# Side-chain chemistry at an antibody interface with a DUF1993 domain-containing protein

The site on this DUF1993 domain-containing protein places three glutamates beside helical surface built from small and nonpolar residues. An antibody Fv binding here has to accommodate charges that are costly to remove from water while also fitting against the helices. All structures and binding effects are model predictions, and experiments might show otherwise.

Target sequence: MLQARLFPDMFPLVRQVQIAADFSKGIASRLAGAEVPSWPDTEVSFADLQALIAKALAHIGSFEPEQFDSSESREIVLRPGTPKEKKLTAGAYLLHYGLPQFFFHVTTTYAILRHNGVEVGKRDYMGAY

Starting Fv: VH: QVQLVQSGAEVKKPGASVKVSCKASGYAFTNHAIHWVRQAPGQGLEWIGKIFNRDGRTHFNQKFEDRATLTVDRSTSTVYMELSSLRSEDTAVYYCAKRSIGFFGYWGQGTTVTVSS VL: DIQMTQSPSSLSASVGDRVTITCRTSGNVKSYLAWYQQKPGKAPKLLIYNAKNLMDAVPSRFSGSGSGTDYTLTISSLQPEDFATYYCQHSGYYPATFGGGTKVEIK

The two are predicted to dock like this:
Amino acid sequence: MLQARLFPDMFPLVRQVQIAADFSKGIASRLAGAEVPSWPDTEVSFADLQALIAKALAHIGSFEPEQFDSSESREIVLRPGTPKEKKLTAGAYLLHYGLPQFFFHVTTTYAILRHNGVEVGKRDYMGAY
Amino acid sequence: QVQLVQSGAEVKKPGASVKVSCKASGYAFTNHAIHWVRQAPGQGLEWIGKIFNRDGRTHFNQKFEDRATLTVDRSTSTVYMELSSLRSEDTAVYYCAKRSIGFFGYWGQGTTVTVSS
Amino acid sequence: DIQMTQSPSSLSASVGDRVTITCRTSGNVKSYLAWYQQKPGKAPKLLIYNAKNLMDAVPSRFSGSGSGTDYTLTISSLQPEDFATYYCQHSGYYPATFGGGTKVEIK
Repeated sequence: MLQARLFPDMFPLVRQVQIAADFSKGIASRLAGAEVPSWPDTEVSFADLQALIAKALAHIGSFEPEQFDSSESREIVLRPGTPKEKKLTAGAYLLHYGLPQFFFHVTTTYAILRHNGVEVGKRDYMGAY
Repeated sequence: QVQLVQSGAEVKKPGASVKVSCKASGYAFTNHAIHWVRQAPGQGLEWIGKIFNRDGRTHFNQKFEDRATLTVDRSTSTVYMELSSLRSEDTAVYYCAKRSIGFFGYWGQGTTVTVSS
Repeated sequence: DIQMTQSPSSLSASVGDRVTITCRTSGNVKSYLAWYQQKPGKAPKLLIYNAKNLMDAVPSRFSGSGSGTDYTLTISSLQPEDFATYYCQHSGYYPATFGGGTKVEIK
């Protein structure tokens, strides 16, 4: 299941989860004005992926709410030093890049699981709101 | 792994000051805050305040604002809590703590401060 | 400020008993509530976050429930190592406040 893909040229399930966790980590760190930590992509089991998710949640929850008070004034630099480098306001980063990327990979994860017979639905995806 | 290691026990006379250290390791220290919580003998937990490790900005419980000082030494990843004008009721175990998952997931071992004449 | 009222303040129970501890808040804390266990001479240990989620390595006999202003910690089958004081804490508003604690004594 971890190597299942929604389509041949798309990343497998394990990579979709890794990338989603990376975006959650990156969004929180950048908007808090913090250094984005580097986490190796070493997961090879569902247990490893659960540990990765727990690590991401712990990281996000380690920031104080006040760290986000001046986020609107921050310039966010993506892929610095590459041809694809982008400089964004915090608002543009969050709404037009970070969240869309995160939800793309979460939705793709859901789609791979659903396509392979796991009994998850839209209610499971949405959770409580 | 995240560790918070505190300085040793202190015995002080009323009217003195005490300074307790909390040395942090295992994470990006300057990205986070350190909180201080105390516990008098036989009593519950009481939040003293916090310091942001990057810029030294503080937020205190109003009860302690006049007597507590928090400082940070970024070069040693160490936070200091100083409590002045000590009274016998300040006898307590003083803990430093760090947030994880939105709550205090990591705690120092505690520093006993005894105030006696 | 959110006031945290824990009850009971202490209890005695036998090994195997079901133990229930409550935490009532003066305002809606939207499940941003934690439970800590503290043993004598030790720092508090985070057991449950966001009202119902167990920390890693916490035995499954511990559970949390509730919403709004009423929250409950349950130990389904009390063990000798569960002798401790338990604290609730909210984290959504300043100042962060703790409940008064519940001391659990094993008969």

Numbering runs sequentially along each chain. Antibody residues are marked heavy-chain or light-chain, and unmarked residues belong to the target. Each variant is built on and compared with the reference, the best design up to that point.

## Heavy-chain CDR-H1 and CDR-H3

As a result of heavy-chain N31D, predicted affinity is gained, and this variant becomes the reference. Like the asparagine, the aspartate rests against A34 and hydrogen-bonds through its backbone to Q67. It adds a hydrogen bond to the E35 backbone, which appears to outweigh the nearness of two negative charges.

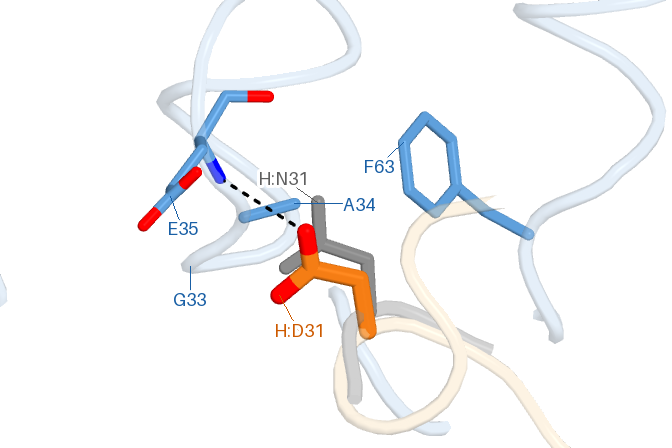
Heavy-chain N31D near G33, A34, E35 and F63, with the old side chain gray, the new one orange and target residues blue. Dashes in these pictures mark polar contacts in a single prediction; a bond that most other predictions lack is treated as absent in the text.

Heavy-chain H32Y is examined next. Predicted binding is sharply diminished, and the reference stands. The histidine hydrogen-bonds to S62 and lies against S62 and F63. Tyrosine may be too long for this space, but the variant yields no reliable pose in which to check.

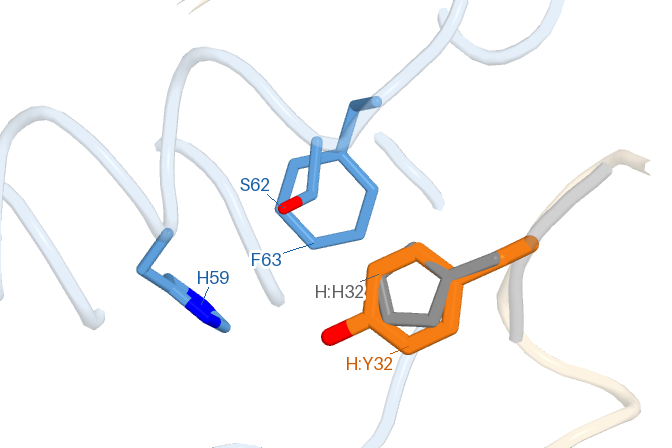
Heavy-chain H32Y with target H59, S62 and F63.

The computed outcome for heavy-chain I101F is a large gain, and the change is carried forward. Isoleucine in this CDR-H3 position contacts L57 and A58, while phenylalanine also reaches A54. The broad ring probably buries more of this nonpolar helix face.

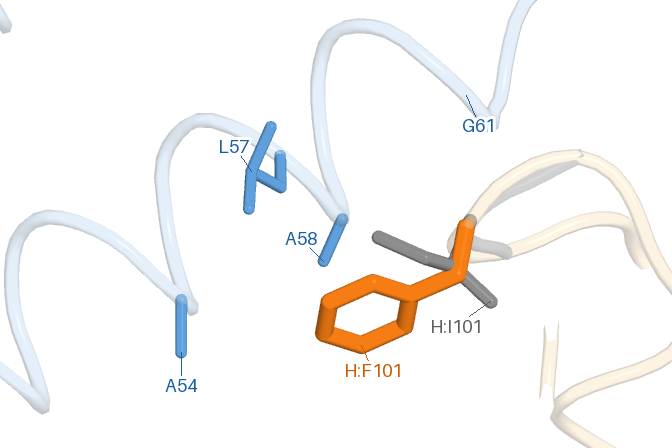
Heavy-chain I101F with A54, L57, A58 and G61.

The predicted affinity conferred by heavy-chain D31H trails that of the reference, so aspartate stays. Histidine keeps the A34 and Q67 contacts and touches E35, but loses the bond to the E35 backbone. Neither asparagine nor histidine makes that bond, which supports it as the source of aspartate's advantage.

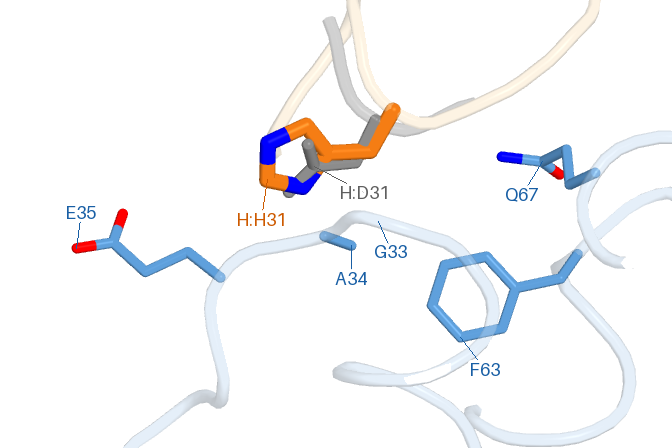
Heavy-chain D31H with G33, A34, E35, F63 and Q67.

With heavy-chain H32T + R54Y, much predicted affinity is lost, and neither change is kept. Threonine still touches S62 but gives up histidine's F63 contact and its bond to the S62 backbone. In CDR-H2, the arginine only grazes G33, and tyrosine finds no lasting partner. Heavy-chain D31 also loses its bond to E35. The lost contacts point toward heavy-chain position 32, though the two effects are not separated.

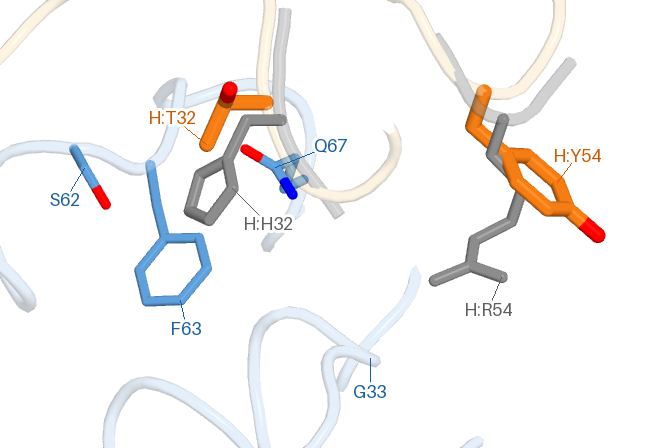
Heavy-chain H32T + R54Y with G33, S62, F63 and Q67.

## The surface from G61 to E66

Heavy-chain H35I + G102Q greatly weakens modelled binding and is set aside. Isoleucine touches E64 but cannot hydrogen-bond to it as histidine does. The pose shifts, and the glutamine meets Q67 and R74 in place of glycine's backbone-to-backbone bond with G61. Heavy-chain R99 loses a bond to the F63 backbone, and light-chain Y94 leaves E66. Depriving E64 of a polar partner is a plausible cause, but either change could contribute.

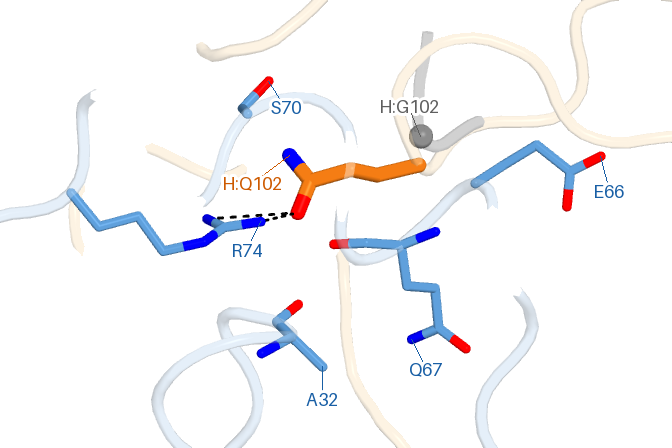
Heavy-chain G102Q with A32, E66, Q67, S70 and R74, the old binder laid onto the new pose.

For heavy-chain G102Q + light-chain Y94I, the predicted outcome is a wash, leaving the reference in place. Glutamine here preserves the backbone bond with G61, which suggests that heavy-chain H35I was the main problem in the preceding variant. In CDR-L3, isoleucine lacks tyrosine's hydrogen bond to E66 and scarcely reaches it. Heavy-chain H59 comes against E66, perhaps compensating, while heavy-chain K50 loses its packing on E64.

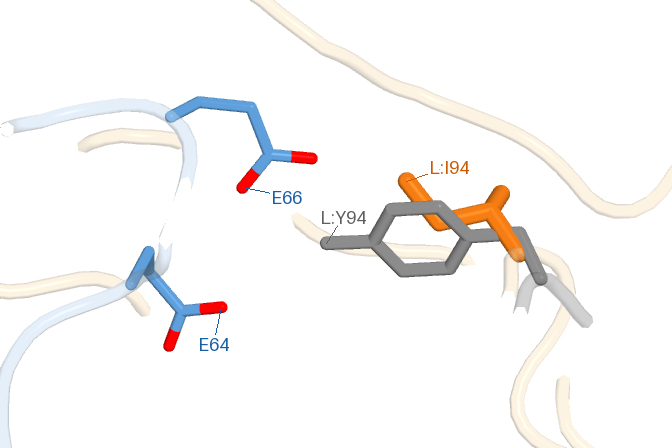
Light-chain Y94I with E64 and E66.

The expected affinity of heavy-chain F52A + G102M falls below that of the reference, and the pair is dropped. The CDR-H2 phenylalanine spans E64, E66 and Q67, whereas alanine holds no steady contact. Heavy-chain R99 also stops packing against E64. Methionine retains the G61 backbone bond, so the missing ring is the likelier cause, although it is not tested alone.

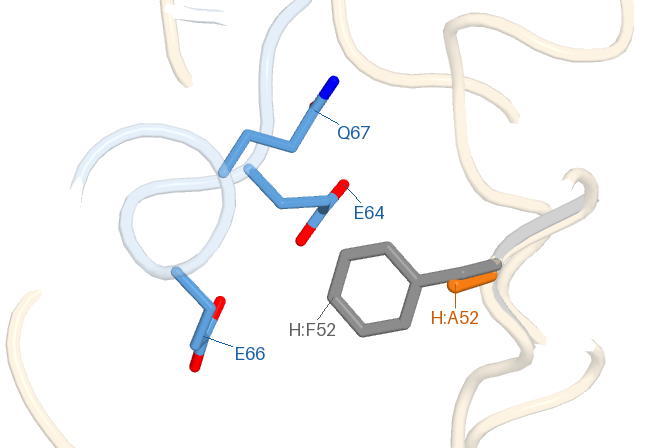
Heavy-chain F52A with E64, E66 and Q67.

As a result of light-chain S91N + Y94S, predicted affinity rises, and both changes enter the reference. Light-chain position 91 has no steady target contact before or after, and the new serine gives up tyrosine's bond to E66. However, heavy-chain H59 now touches and hydrogen-bonds to E66, and light-chain Y93 settles against P65, while heavy-chain R99 loses its F63 backbone bond. The gain may come from these rearranged neighbors and cannot be assigned to either change alone.

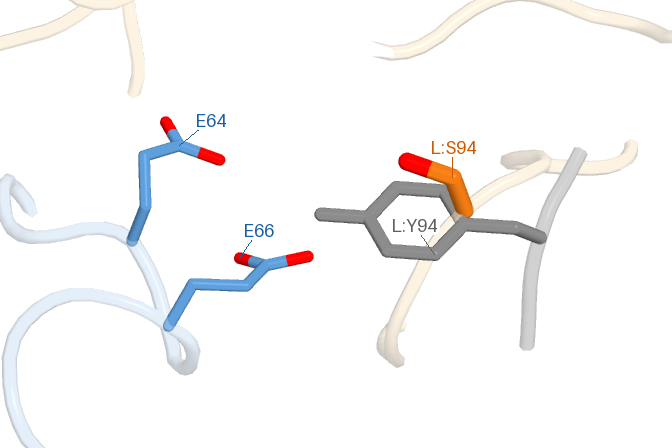
Light-chain Y94S with E64 and E66.

Light-chain S94K leaves modelled binding essentially unaffected and is not adopted. Serine hardly meets E66, while lysine lies against it and forms a salt bridge. Light-chain Y93, however, loses its contacts with P65 and E66 and its hydrogen bond to D69. The new charge pair seems to be offset by these losses.

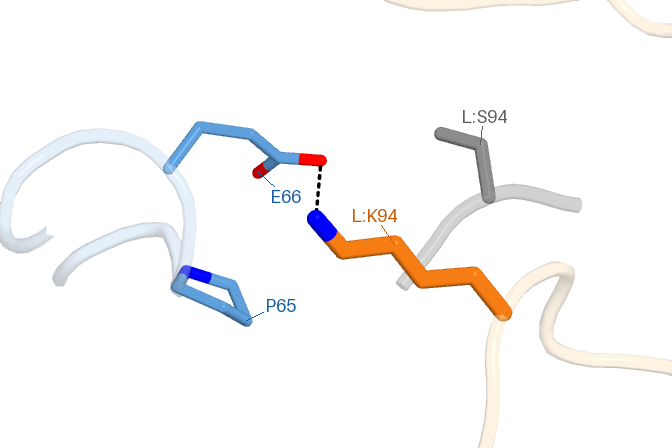
Light-chain S94K with P65 and E66, the old binder laid onto the new pose.

## The A54–A58 helix face and neighboring polar contacts

The computed outcome for heavy-chain F101R is a large loss, so phenylalanine remains. The ring's contacts with A54, L57 and A58 disappear, and the Fv takes a different pose in which arginine only brushes E66 and D69. A charged group is presumably ill suited to the nonpolar patch, even with acidic residues elsewhere in the site.

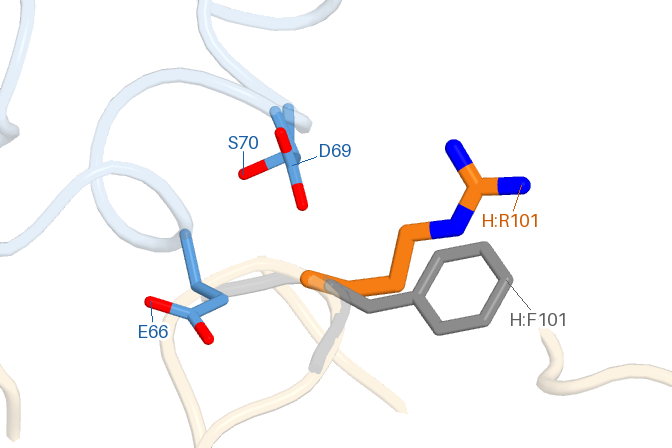
Heavy-chain F101R with E66, D69 and S70, the old binder laid onto the new pose.

The predicted affinity conferred by heavy-chain H35D trails the reference by a wide margin, and histidine is retained. That histidine touches and hydrogen-bonds to E64, so the change would likely put two carboxylates together. Repulsion remains an inference, since no dependable pose emerges. Both replacements tried here remove a hydrogen-bond donor for E64.

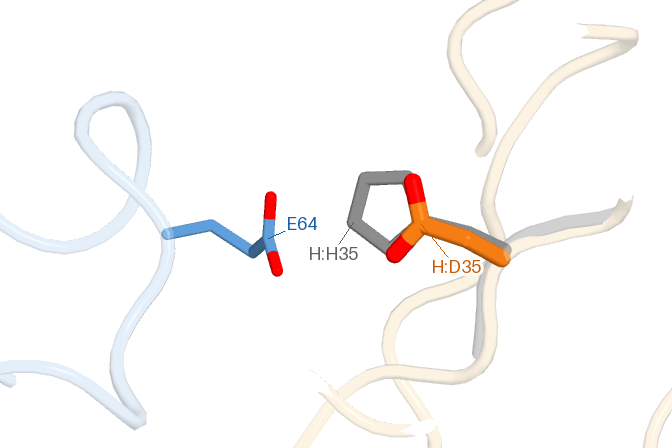
Heavy-chain H35D with E64, the variant laid onto the earlier design's pose.

With heavy-chain K98R, predicted affinity is neither gained nor lost, and lysine stays. Both basic side chains make only marginal contact with S62. Heavy-chain H32 trades its bond to the S62 backbone for one to the side chain, apparently an even exchange.

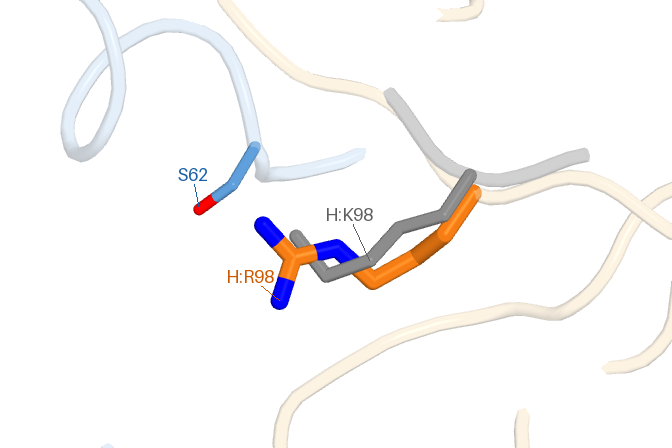
Heavy-chain K98R with S62.

Light-chain S94Q is examined next. Modelled binding is about unchanged, and the reference stands. Glutamine, like serine, barely reaches E66. With serine, lysine and glutamine faring alike, this position appears to contribute little directly.

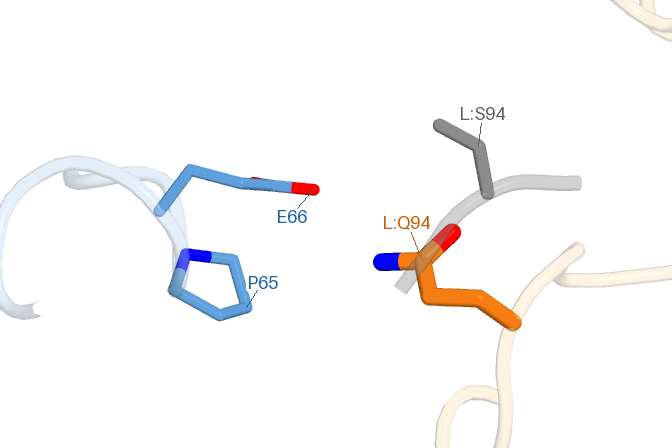
Light-chain S94Q with P65 and E66.

For heavy-chain A33H + F101L, the predicted outcome is a large loss, and neither change is carried forward. Leucine covers L57 and A58 but misses A54, as isoleucine did. Histidine keeps alanine's contact with E64 and adds Q67, and heavy-chain R54 gains a bond to the G33 backbone. Yet heavy-chain H35 no longer packs against E64, nor heavy-chain F52 against E64 and E66. Crowding near E64 and reduced helix coverage may both contribute.

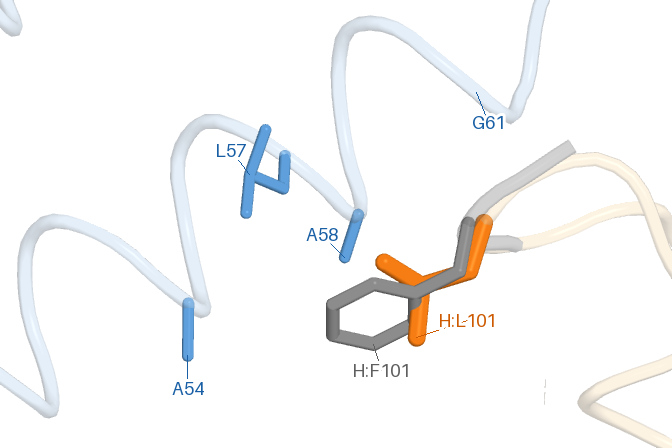
Heavy-chain F101L with A54, L57, A58 and G61.

## What the target favors

The best design carries heavy-chain N31D + I101F and light-chain S91N + Y94S. Its interface is modelled with confidence, and its predicted binding is far better than that of the starting Fv.

Final Fv: VH: QVQLVQSGAEVKKPGASVKVSCKASGYAFTDHAIHWVRQAPGQGLEWIGKIFNRDGRTHFNQKFEDRATLTVDRSTSTVYMELSSLRSEDTAVYYCAKRSFGFFGYWGQGTTVTVSS VL: DIQMTQSPSSLSASVGDRVTITCRTSGNVKSYLAWYQQKPGKAPKLLIYNAKNLMDAVPSRFSGSGSGTDYTLTISSLQPEDFATYYCQHNGYSPATFGGGTKVEIK

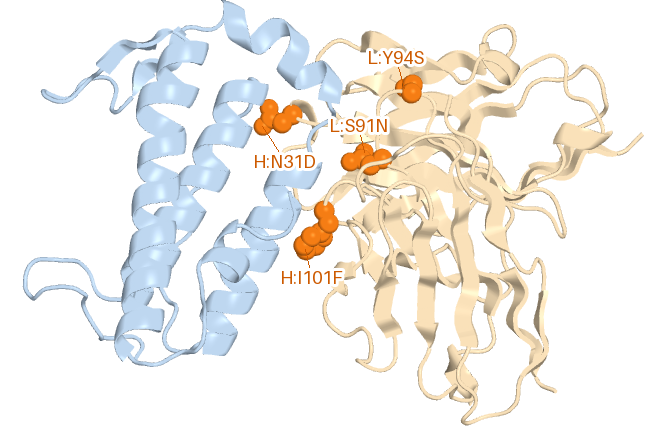
The final complex, with the target pale blue, the binder pale orange and side chains that differ from the start as orange spheres.

The predictions favor an aromatic ring at heavy-chain 101 to cover A54, L57 and A58, aspartate at heavy-chain 31 to bond with the E35 backbone, and histidine at heavy-chain 32 against S62 and F63.

Around the central glutamates, they favor donors and positive charges. Heavy-chain H35 hydrogen-bonds to E64, heavy-chain R99 and K50 form salt bridges with it, and heavy-chain K50 and H59 engage E66, with light-chain Y93 alongside. Paired changes suggest, less firmly, keeping a small residue at heavy-chain 33 and the ring at heavy-chain 52. Light-chain 94 and heavy-chain 98 accept some substitution, as heavy-chain 102 appears to when its G61 backbone bond survives.

The predictions argue against arginine on the nonpolar helix face, an acidic or probably a nonpolar residue at heavy-chain 35, and tyrosine at heavy-chain 32. They also show no benefit from a new salt bridge that comes at the expense of a neighbor's contacts.